# Minibinder design against a bacterial PIN domain-containing protein

The starting design is a helical, 87-residue minibinder that sits on its target, a bacterial PIN domain-containing protein, mainly through helices 2 and 4.

Target sequence: MIYFLDTSYLVALTHSRDQFHQEAVSISKTLIQPIRLVTTSAVLMEFANMLSSPHLRGKAFNYIQLLKNDIHTEIVCVSEEQFESGLIMFGKYHDKEWGLVDCLSFLVMKEKGITLALTSDDHFEQAGFTTLLQL

Starting design: MSVDELYALAGKVPPEYRDTAERMVTAYGRLLILADPNDEEDRQYLEQLKDIILKYVFAALGGDKKKADKYWKEFLKVADKLIDKLA

Computed backbone of the complex, before any changes:
Amino acid sequence: MIYFLDTSYLVALTHSRDQFHQEAVSISKTLIQPIRLVTTSAVLMEFANMLSSPHLRGKAFNYIQLLKNDIHTEIVCVSEEQFESGLIMFGKYHDKEWGLVDCLSFLVMKEKGITLALTSDDHFEQAGFTTLLQL
Amino acid sequence: MSVDELYALAGKVPPEYRDTAERMVTAYGRLLILADPNDEEDRQYLEQLKDIILKYVFAALGGDKKKADKYWKEFLKVADKLIDKLA
């Protein structure tokens, strides 16, 4: 099983007042099992920015370091080619509210054949992926 | 002992135990970040998890698959209890 790890799940997991905190913590039982995680440098930048307050930045820093040390997690460093492809997708879908980070995530998931996402963002379902954290 | 030091220990076990040892360390590191440092019960669960990791590593270094499997199952049980408390 390979799961894509999205910003909204990381925020839900680490921010105790997040609307989805309790569900994100419960779903973390899945993360102990023999699974693999994929995320992007763009997701991690977005996550760190959202937790940049003095009382939260330590959690964001420590979690990013944990992911970097975990051999079962791949952090895709967004290449210039991937950025340009993501930007083209971002500009193409006028009827969607997909952010550029979402577009980069969808491209990485397609390239790697990943269909499962840890996210509360309905954009992943709109893009044809299966999500584990929903309302 | 720090999460970095636990990863280093996990890397020394024989290859057949290494994947599981590293999963235990990552799970411990995650729970360490999520737990409340001021909650005595959270601290007790975290100490149990660390102790189980060390027992797993010792069993793996000795090639004792039966004990290693026992400690992996024990780790899962204690981790589930802490996750349920935090959720």
């Amino acid at each position: 099983m390979i799961y894509f790890l999205d910003t909204s799940y990381l925020v839900a997991l680490t921010h105790s007042r997040d609307q989805f905190h309790q569900e994100a913590v419960s779903i973390s039982k899945t993360l102990i099992q023999p699974i693999r995680l994929v995320t992007t440098s763009a997701v991690l930048m977005e996550f760190a920015n959202m937790l940049s307050s003095p009382h939260l930045r330590g959690k964001a820093f420590n979690y990013i370091q944990l992911l970097k040390n975990d051999i079962h997690t791949e952090i895709v460093c967004v290449s210039e080619e991937q950025f340009e492809s993501g930007l083209i997708m971002f500009g193409k879908y006028h009827d969607k509210e997909w952010g550029l980070v979402d577009c980069l995530s969808f491209l990485v998931m397609k390239e790697k054949g990943i269909t499962l996402a840890l996210t509360s963002d309905d954009h992943f379902e709109q893009a044809g992926f299966t999500t584990l954290l929903q309302l | 002992m720090s999460v970095d030091e636990l990863y280093a220990l996990a890397g020394k076990v024989p290859p057949e135990y290494r994947d599981t040892a590293e999963r235990m360390v990552t799970a411990y590191g995650r729970l360490l970040i999520l737990a409340d440092p001021n909650d005595e019960e959270d601290r007790q669960y975290l100490e149990q998890l660390k102790d189980i990791i060390l027992k797993y590593v010792f069993a793996a270094l000795g090639g004792d698959k039966k004990k290693a499997d026992k400690y992996w199952k024990e780790f899962l049980k204690v981790a589930d209890k802490l996750i349920d408390k935090l959720a």

Binder helix 2 stretches from target His72 across Pro34 and Leu66 to Tyr63 and Lys59. Helix 4 covers target Val25, Lys29 and Ile32, while helix 1 reaches target Asn69. All structures and binding outcomes here are computed, not measured. Each mutant is built on the best design so far, called the incumbent, and compared with it.

## 1. R23H/T26S

Binder Arg23 hydrogen-bonds to target His72 and the backbone of Gln33 and Ile35, and rests on Pro34. Binder Thr26 lies against target Leu66 and Asp70. The mutant's predicted affinity decreases sharply.

His23 bonds to the target backbone at Ile32 and Gln33 but misses Ile35 and His72, while Ser26 trades its packing for a hydrogen bond to Asp70. Shorter reach at either position could explain the loss.

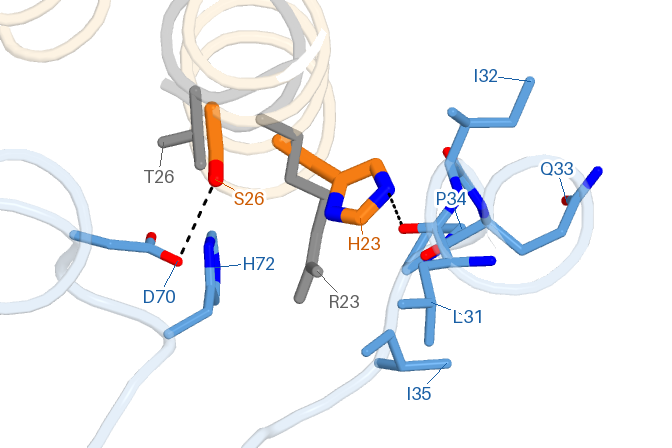
R23H/T26S near target Gln33, Ile35, Asp70 and His72, with old side chains gray, new ones orange and target residues blue. The close-ups each come from a single predicted structure, whose polar contacts are dashed; the discussion ignores those that don't recur across predictions.

## 2. D4N/L86A

Binder Asp4 hydrogen-bonds to target Asn69, and binder Leu86 grazes target Val25. With both replacements installed, the design is predicted to be an inferior binder.

Asn4 only brushes Asn69, and binder Tyr7 moves from target Leu66 and Asn69 to Ile71. Ala86 remains peripheral. The lost hydrogen bond may matter, though neither replacement is tested alone.

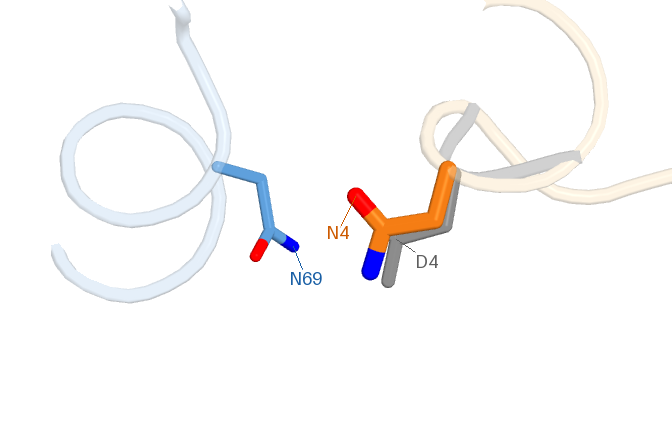
D4N beside target Asn69, with the old binder laid onto the new pose.

## 3. L76N/A87L

Binder Leu76 touches target Ile32, and binder Ala87 sits on target Val25 and Ser26. With the incumbent as the baseline, the pair greatly lowers computed affinity.

No reliable binding arrangement emerges, so contacts cannot explain the result. Asparagine may suit its nonpolar neighbour poorly, or leucine may crowd the target helix.

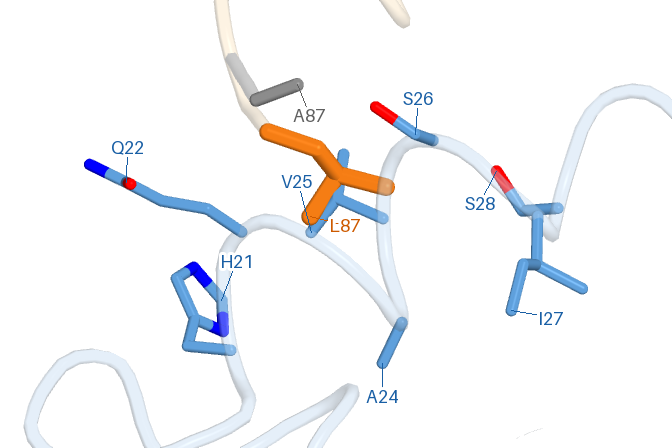
A87L near target Val25 and Ser26, with the mutant laid onto the earlier design's pose.

## 4. R23N/D84R

Binder Arg23 spans the target's Gln33 to Ile35 segment and His72, while binder Asp84 forms a salt bridge with target Lys29. This mutant's modelled affinity falls steeply.

Asn23 retains only Pro34, Arg84 finds no lasting partner, and the binder shifts. Both lost backbone bonds and a reversed charge near Lys29 plausibly contribute.

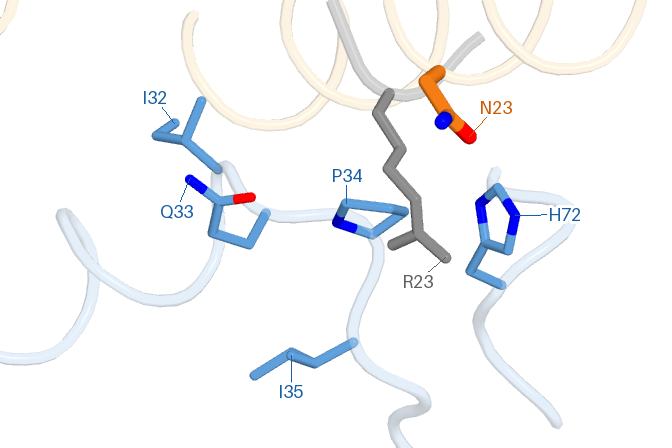
R23N among target Gln33, Pro34, Ile35 and His72.

## 5. A68V/L76V

Binder Ala68 has no stable contact with the target, while binder Leu76 leans on target Ile32. With A68V/L76V installed, the design is expected to be a superior binder, and both replacements carry forward.

Val68 stays off the interface, and Val76 only skims Ile32 and Gln33. Binder Ile83, however, gains target Ser26 and Ser28. Helix 4 may settle more favorably, but neither valine can be credited separately.

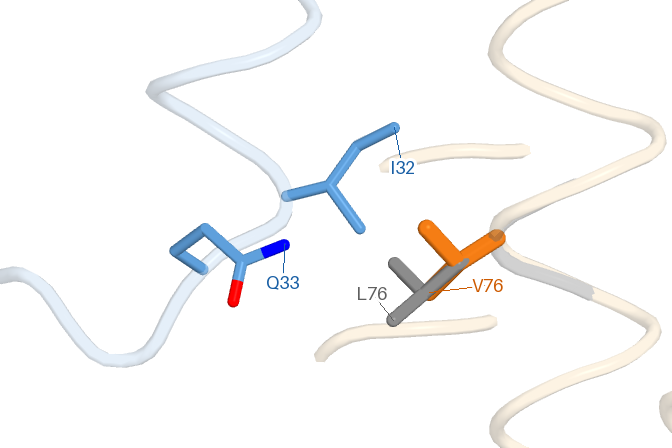
L76V beside target Ile32 and Gln33.

## 6. D19T/W72I

Binder Asp19 touches and hydrogen-bonds to target His72, and binder Trp72 covers target Ile32. Relative to the incumbent, these replacements lower predicted affinity substantially.

Thr19 scarcely reaches the histidine, and Ile72 makes no consistent target contact. Losing a polar bond and an aromatic cover together probably accounts for the drop.

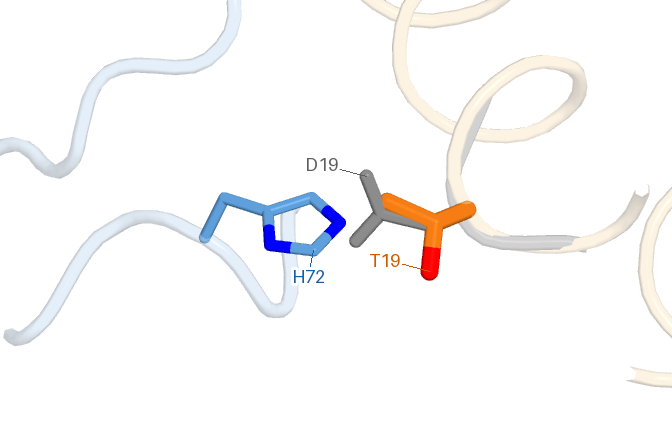
D19T beside target His72.

## 7. E22D/I33V

Binder Glu22 rests on target Ile71, and binder Ile33 nestles among target Lys59, Asn62, Tyr63 and Leu66. The mutant's predicted affinity is roughly maintained, and the incumbent stays.

Asp22 adds a hydrogen bond to the Ile71 backbone but approaches the like charge of target Asp70. Val33 keeps Lys59 and Asn62. Gains and losses may cancel.

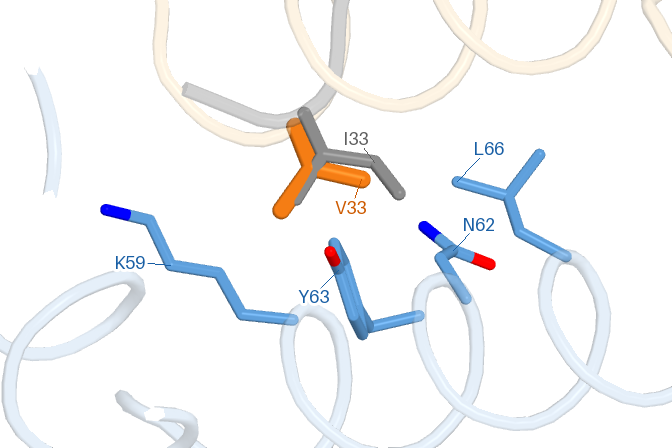
I33V among target Lys59, Asn62, Tyr63 and Leu66.

## 8. R23Y/R30I

Binder Arg23 contacts target Pro34, His72 and the Ile35 backbone. Binder Arg30 lies against target Leu31 and Tyr63, hydrogen-bonding to the latter. With both replaced, the design is modelled as a far inferior binder.

Its placement is too uncertain for contacts to be read. Removing two long hydrogen-bond donors may leave helix 2 poorly anchored.

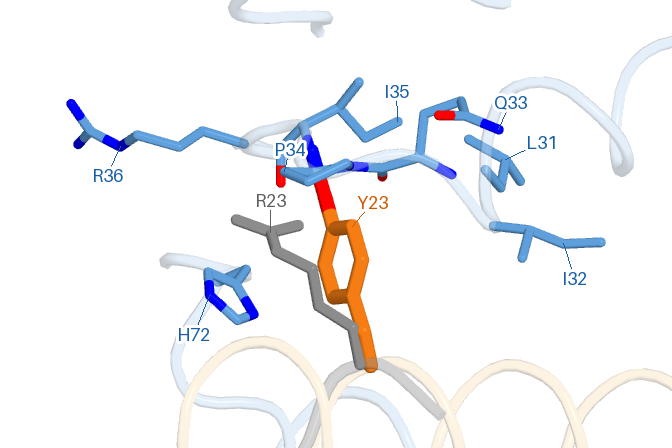
R23Y near target Pro34, Ile35 and His72.

## 9. E22D/I33L

Binder Glu22 again starts against target Ile71, and binder Ile33 in the patch around target Tyr63. Compared with the incumbent, the pair keeps computed affinity near baseline and is not adopted.

Asp22 repeats its backbone bond and its approach to target Asp70, while Leu33 contacts target Asn62 and Tyr63. The patch seems to accept several branched, nonpolar shapes.

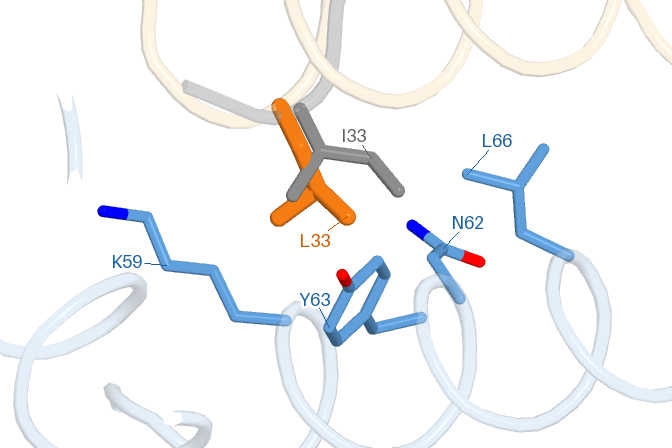
I33L among target Lys59, Asn62, Tyr63 and Leu66.

## 10. D4E/R23K

Binder Asp4 bonds to target Asn69, and binder Arg23 engages target Pro34, Ile35 and His72. The mutant's expected affinity decreases greatly.

Glu4 hardly meets Asn69, Lys23 keeps only Pro34, and the binder changes position. Since both charges are conserved, side-chain length and hydrogen-bonding geometry probably matter at one or both sites.

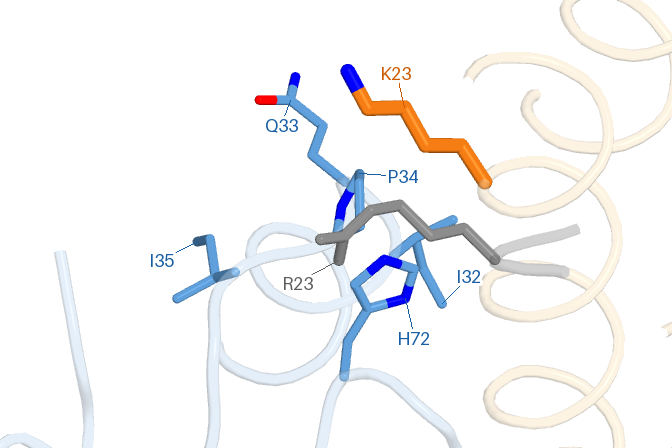
R23K near target Pro34, Ile35 and His72.

## 11. D80Y

Binder Asp80, on helix 4, lies against target Lys29. With D80Y installed, the design is predicted to be a superior binder. It becomes the incumbent, now carrying A68V/L76V/D80Y.

Tyr80 keeps Lys29, extends over target Ile32 and hydrogen-bonds to target Gln33. Binder Ala27 also regains contact with Ile32. Tyrosine likely suits this mixed surface because its ring covers nonpolar atoms while its hydroxyl can reach a polar partner.

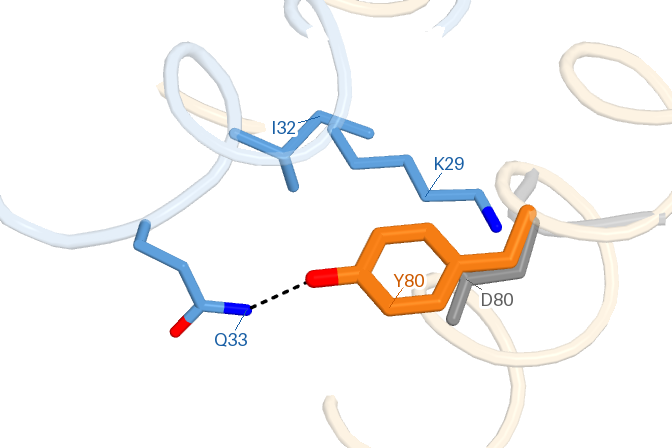
D80Y beside target Lys29, Ile32 and Gln33.

## 12. A27S

Binder Ala27 touches target Ile32. Against the new incumbent, A27S leaves modelled affinity about level and is not kept.

Ser27 makes only glancing contact with target Leu31 and Ile32, suggesting that the alanine's packing contributes little.

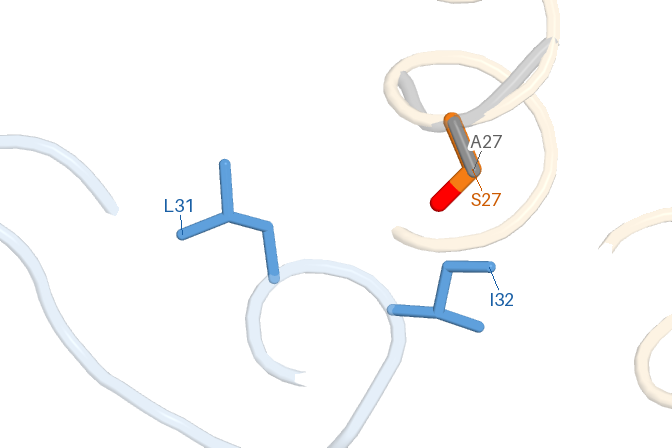
A27S beside target Leu31 and Ile32.

## 13. D4F/I33V

Binder Asp4 now only grazes target Asn69, while binder Ile33 contacts target Lys59, Asn62 and Tyr63. The mutant's computed affinity drops sharply.

There is no dependable complex to inspect. Valine is tolerated in mutant 7, so suspicion falls on the bulky Phe4, although the backgrounds differ.

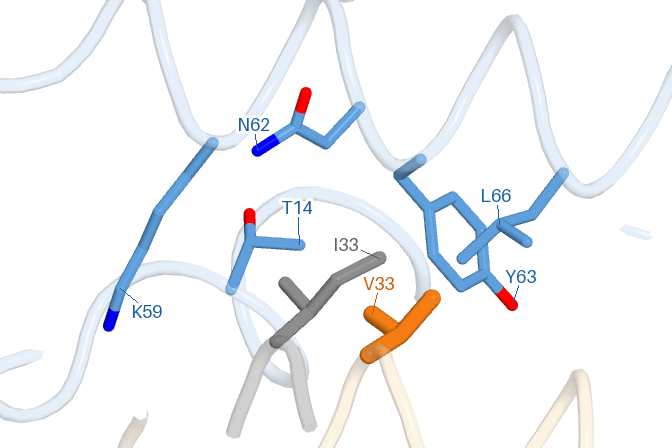
I33V near target Thr14, Lys59, Asn62 and Tyr63.

## 14. D19T

Binder Asp19 rests against target His72. With threonine installed, the design is expected to be an inferior binder.

Thr19 still touches His72, so the contacts offer little explanation. The histidine may prefer a carboxylate nearby. The larger loss in mutant 6 hints that binder Trp72 matters too.

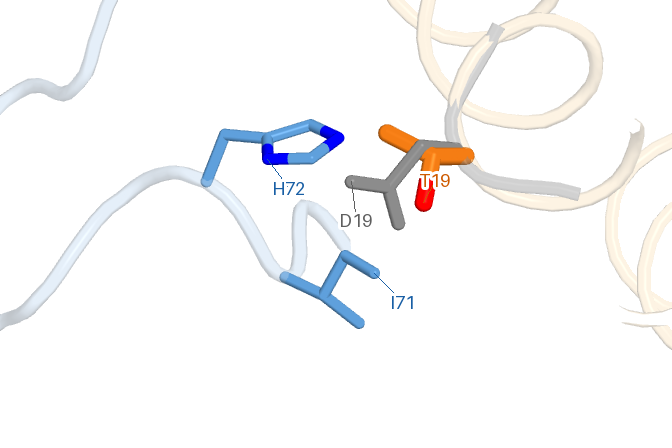
D19T beside target Ile71 and His72.

## 15. I83T

Binder Ile83 lies on target Val25 and Lys29. With the incumbent as the baseline, I83T keeps predicted affinity about the same and is not carried forward.

Thr83 retains both partners. Its similar branching apparently supplies enough packing despite the added hydroxyl.

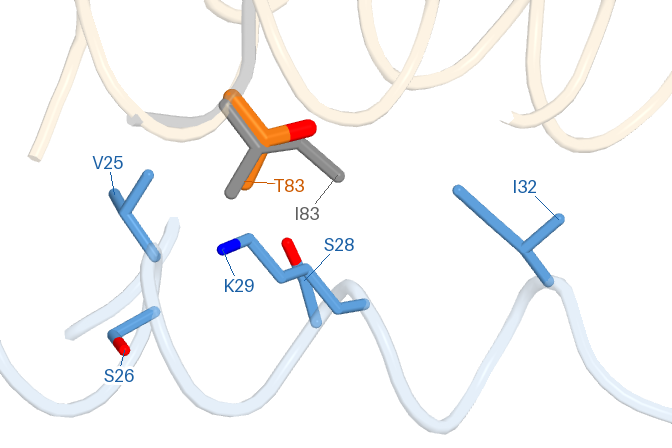
I83T near target Val25 and Lys29.

## 16. A87E

Ala87, the binder's terminal residue, sits on target Val25 and Ser26. The A87E mutant's modelled affinity decreases.

Glu87 touches and hydrogen-bonds to Ser26 but gives up Val25. An exposed polar bond may not repay the lost nonpolar contact.

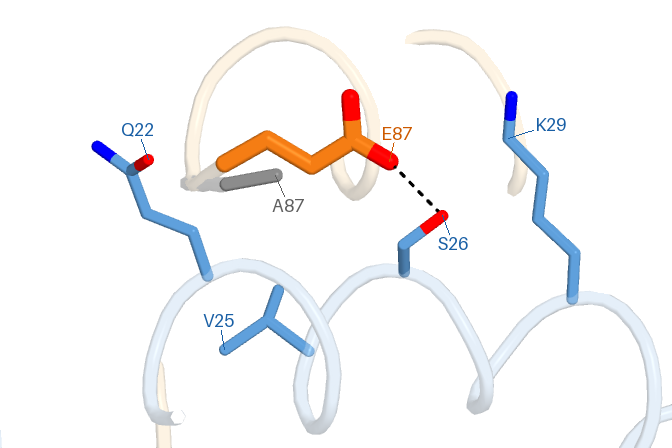
A87E near target Val25 and Ser26.

## 17. I33T

Binder Ile33 fits against target Lys59, Asn62 and Tyr63. With I33T installed, the design is predicted to be a much poorer binder.

Thr33 contacts target Tyr63 and Leu66, and binder Arg23 loses its bond to the target Gln33 backbone. Threonine is close in size to the valine of mutant 7, so polarity is the likelier problem.

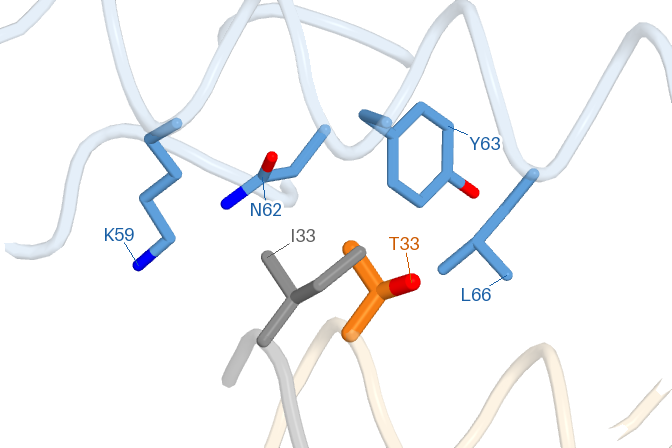
I33T among target Lys59, Asn62, Tyr63 and Leu66.

## 18. G29V/A87G

Binder Gly29 just brushes target Leu66, and binder Ala87 contacts target Val25 and Ser26. Relative to the incumbent, the pair lowers computed affinity severely.

Val29 presses on Leu66, while Gly87 merely skims target Lys29. The binder shifts, losing contacts with target Asn69, His72 and Gln33. Added bulk may displace helix 2, or glycine may loosen the terminus.

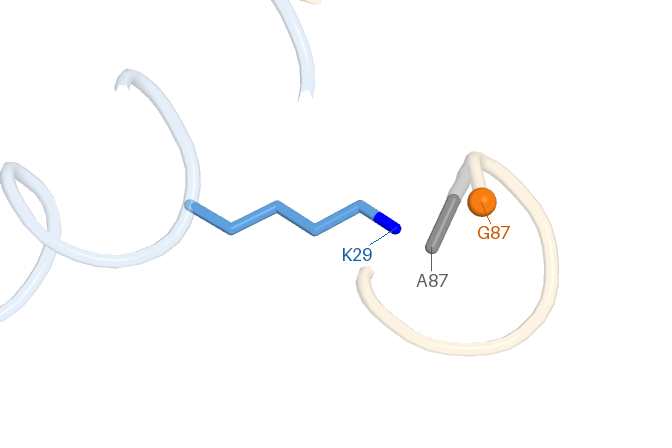
A87G near target Lys29, with the old binder laid onto the new pose.

## 19. I33G

Binder Ile33 again starts against target Lys59, Asn62 and Tyr63. The I33G mutant's predicted affinity decreases steeply.

Gly33 scarcely reaches target Tyr63 and Leu66, and binder Thr26 also loses Leu66. Glycine probably leaves the patch uncovered and may destabilize helix 2.

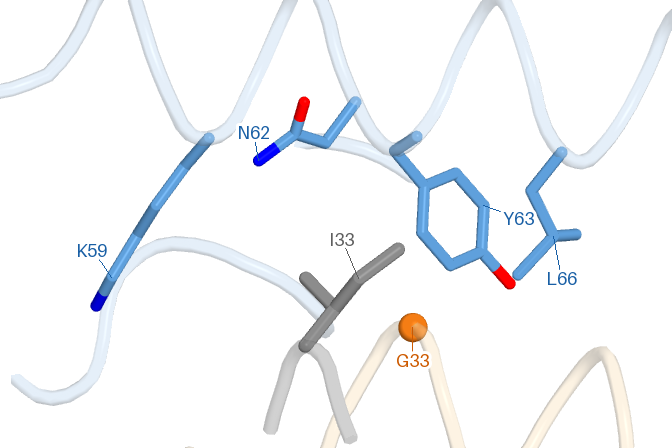
I33G among target Lys59, Asn62, Tyr63 and Leu66.

## The final design

The best design is mutant 11, carrying A68V/L76V/D80Y. It is predicted to bind better than the starting design, and its interface is modelled with confidence.

Final sequence: MSVDELYALAGKVPPEYRDTAERMVTAYGRLLILADPNDEEDRQYLEQLKDIILKYVFAALGGDKKKVDKYWKEFVKVAYKLIDKLA

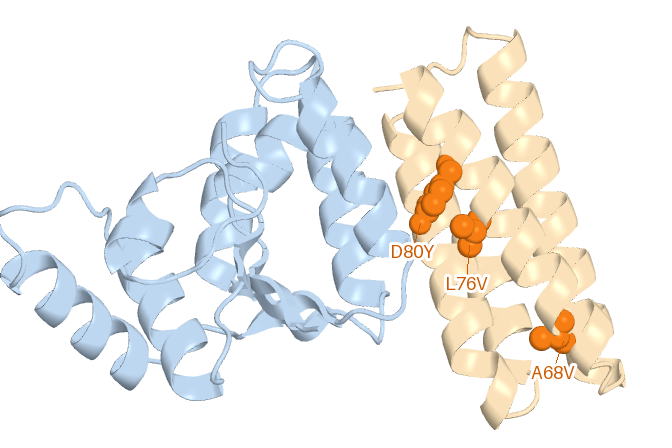
The final complex, with the target pale blue, the binder pale orange and side chains that differ from the start as orange spheres.

## What this target wants

On binder helix 2, the predictions favor a branched, nonpolar residue at position 33, facing target Lys59, Asn62 and Tyr63, and aspartate over threonine at 19. They also appear to favor Arg23 for reaching the target backbone at Gln33 and Ile35. Every mutant lacking it fares far worse, though each carries a second replacement. Binder Thr26 and Arg30 complete this face, but their separate contributions are untested.

On helix 4, the predictions favor tyrosine at 80, spanning target Lys29, Ile32 and Gln33, and the Val68/Val76 pair. Binder Trp72 and the Asp84 salt bridge seem worth keeping, as does the terminal alanine. Binder position 27 tolerates serine, and 83 tolerates threonine.

The clearest replacements to avoid are threonine or glycine at binder position 33, followed by threonine at 19 and glutamate at 87. Paired replacements also suggest caution about changing binder Asp4 or adding bulk at binder position 29.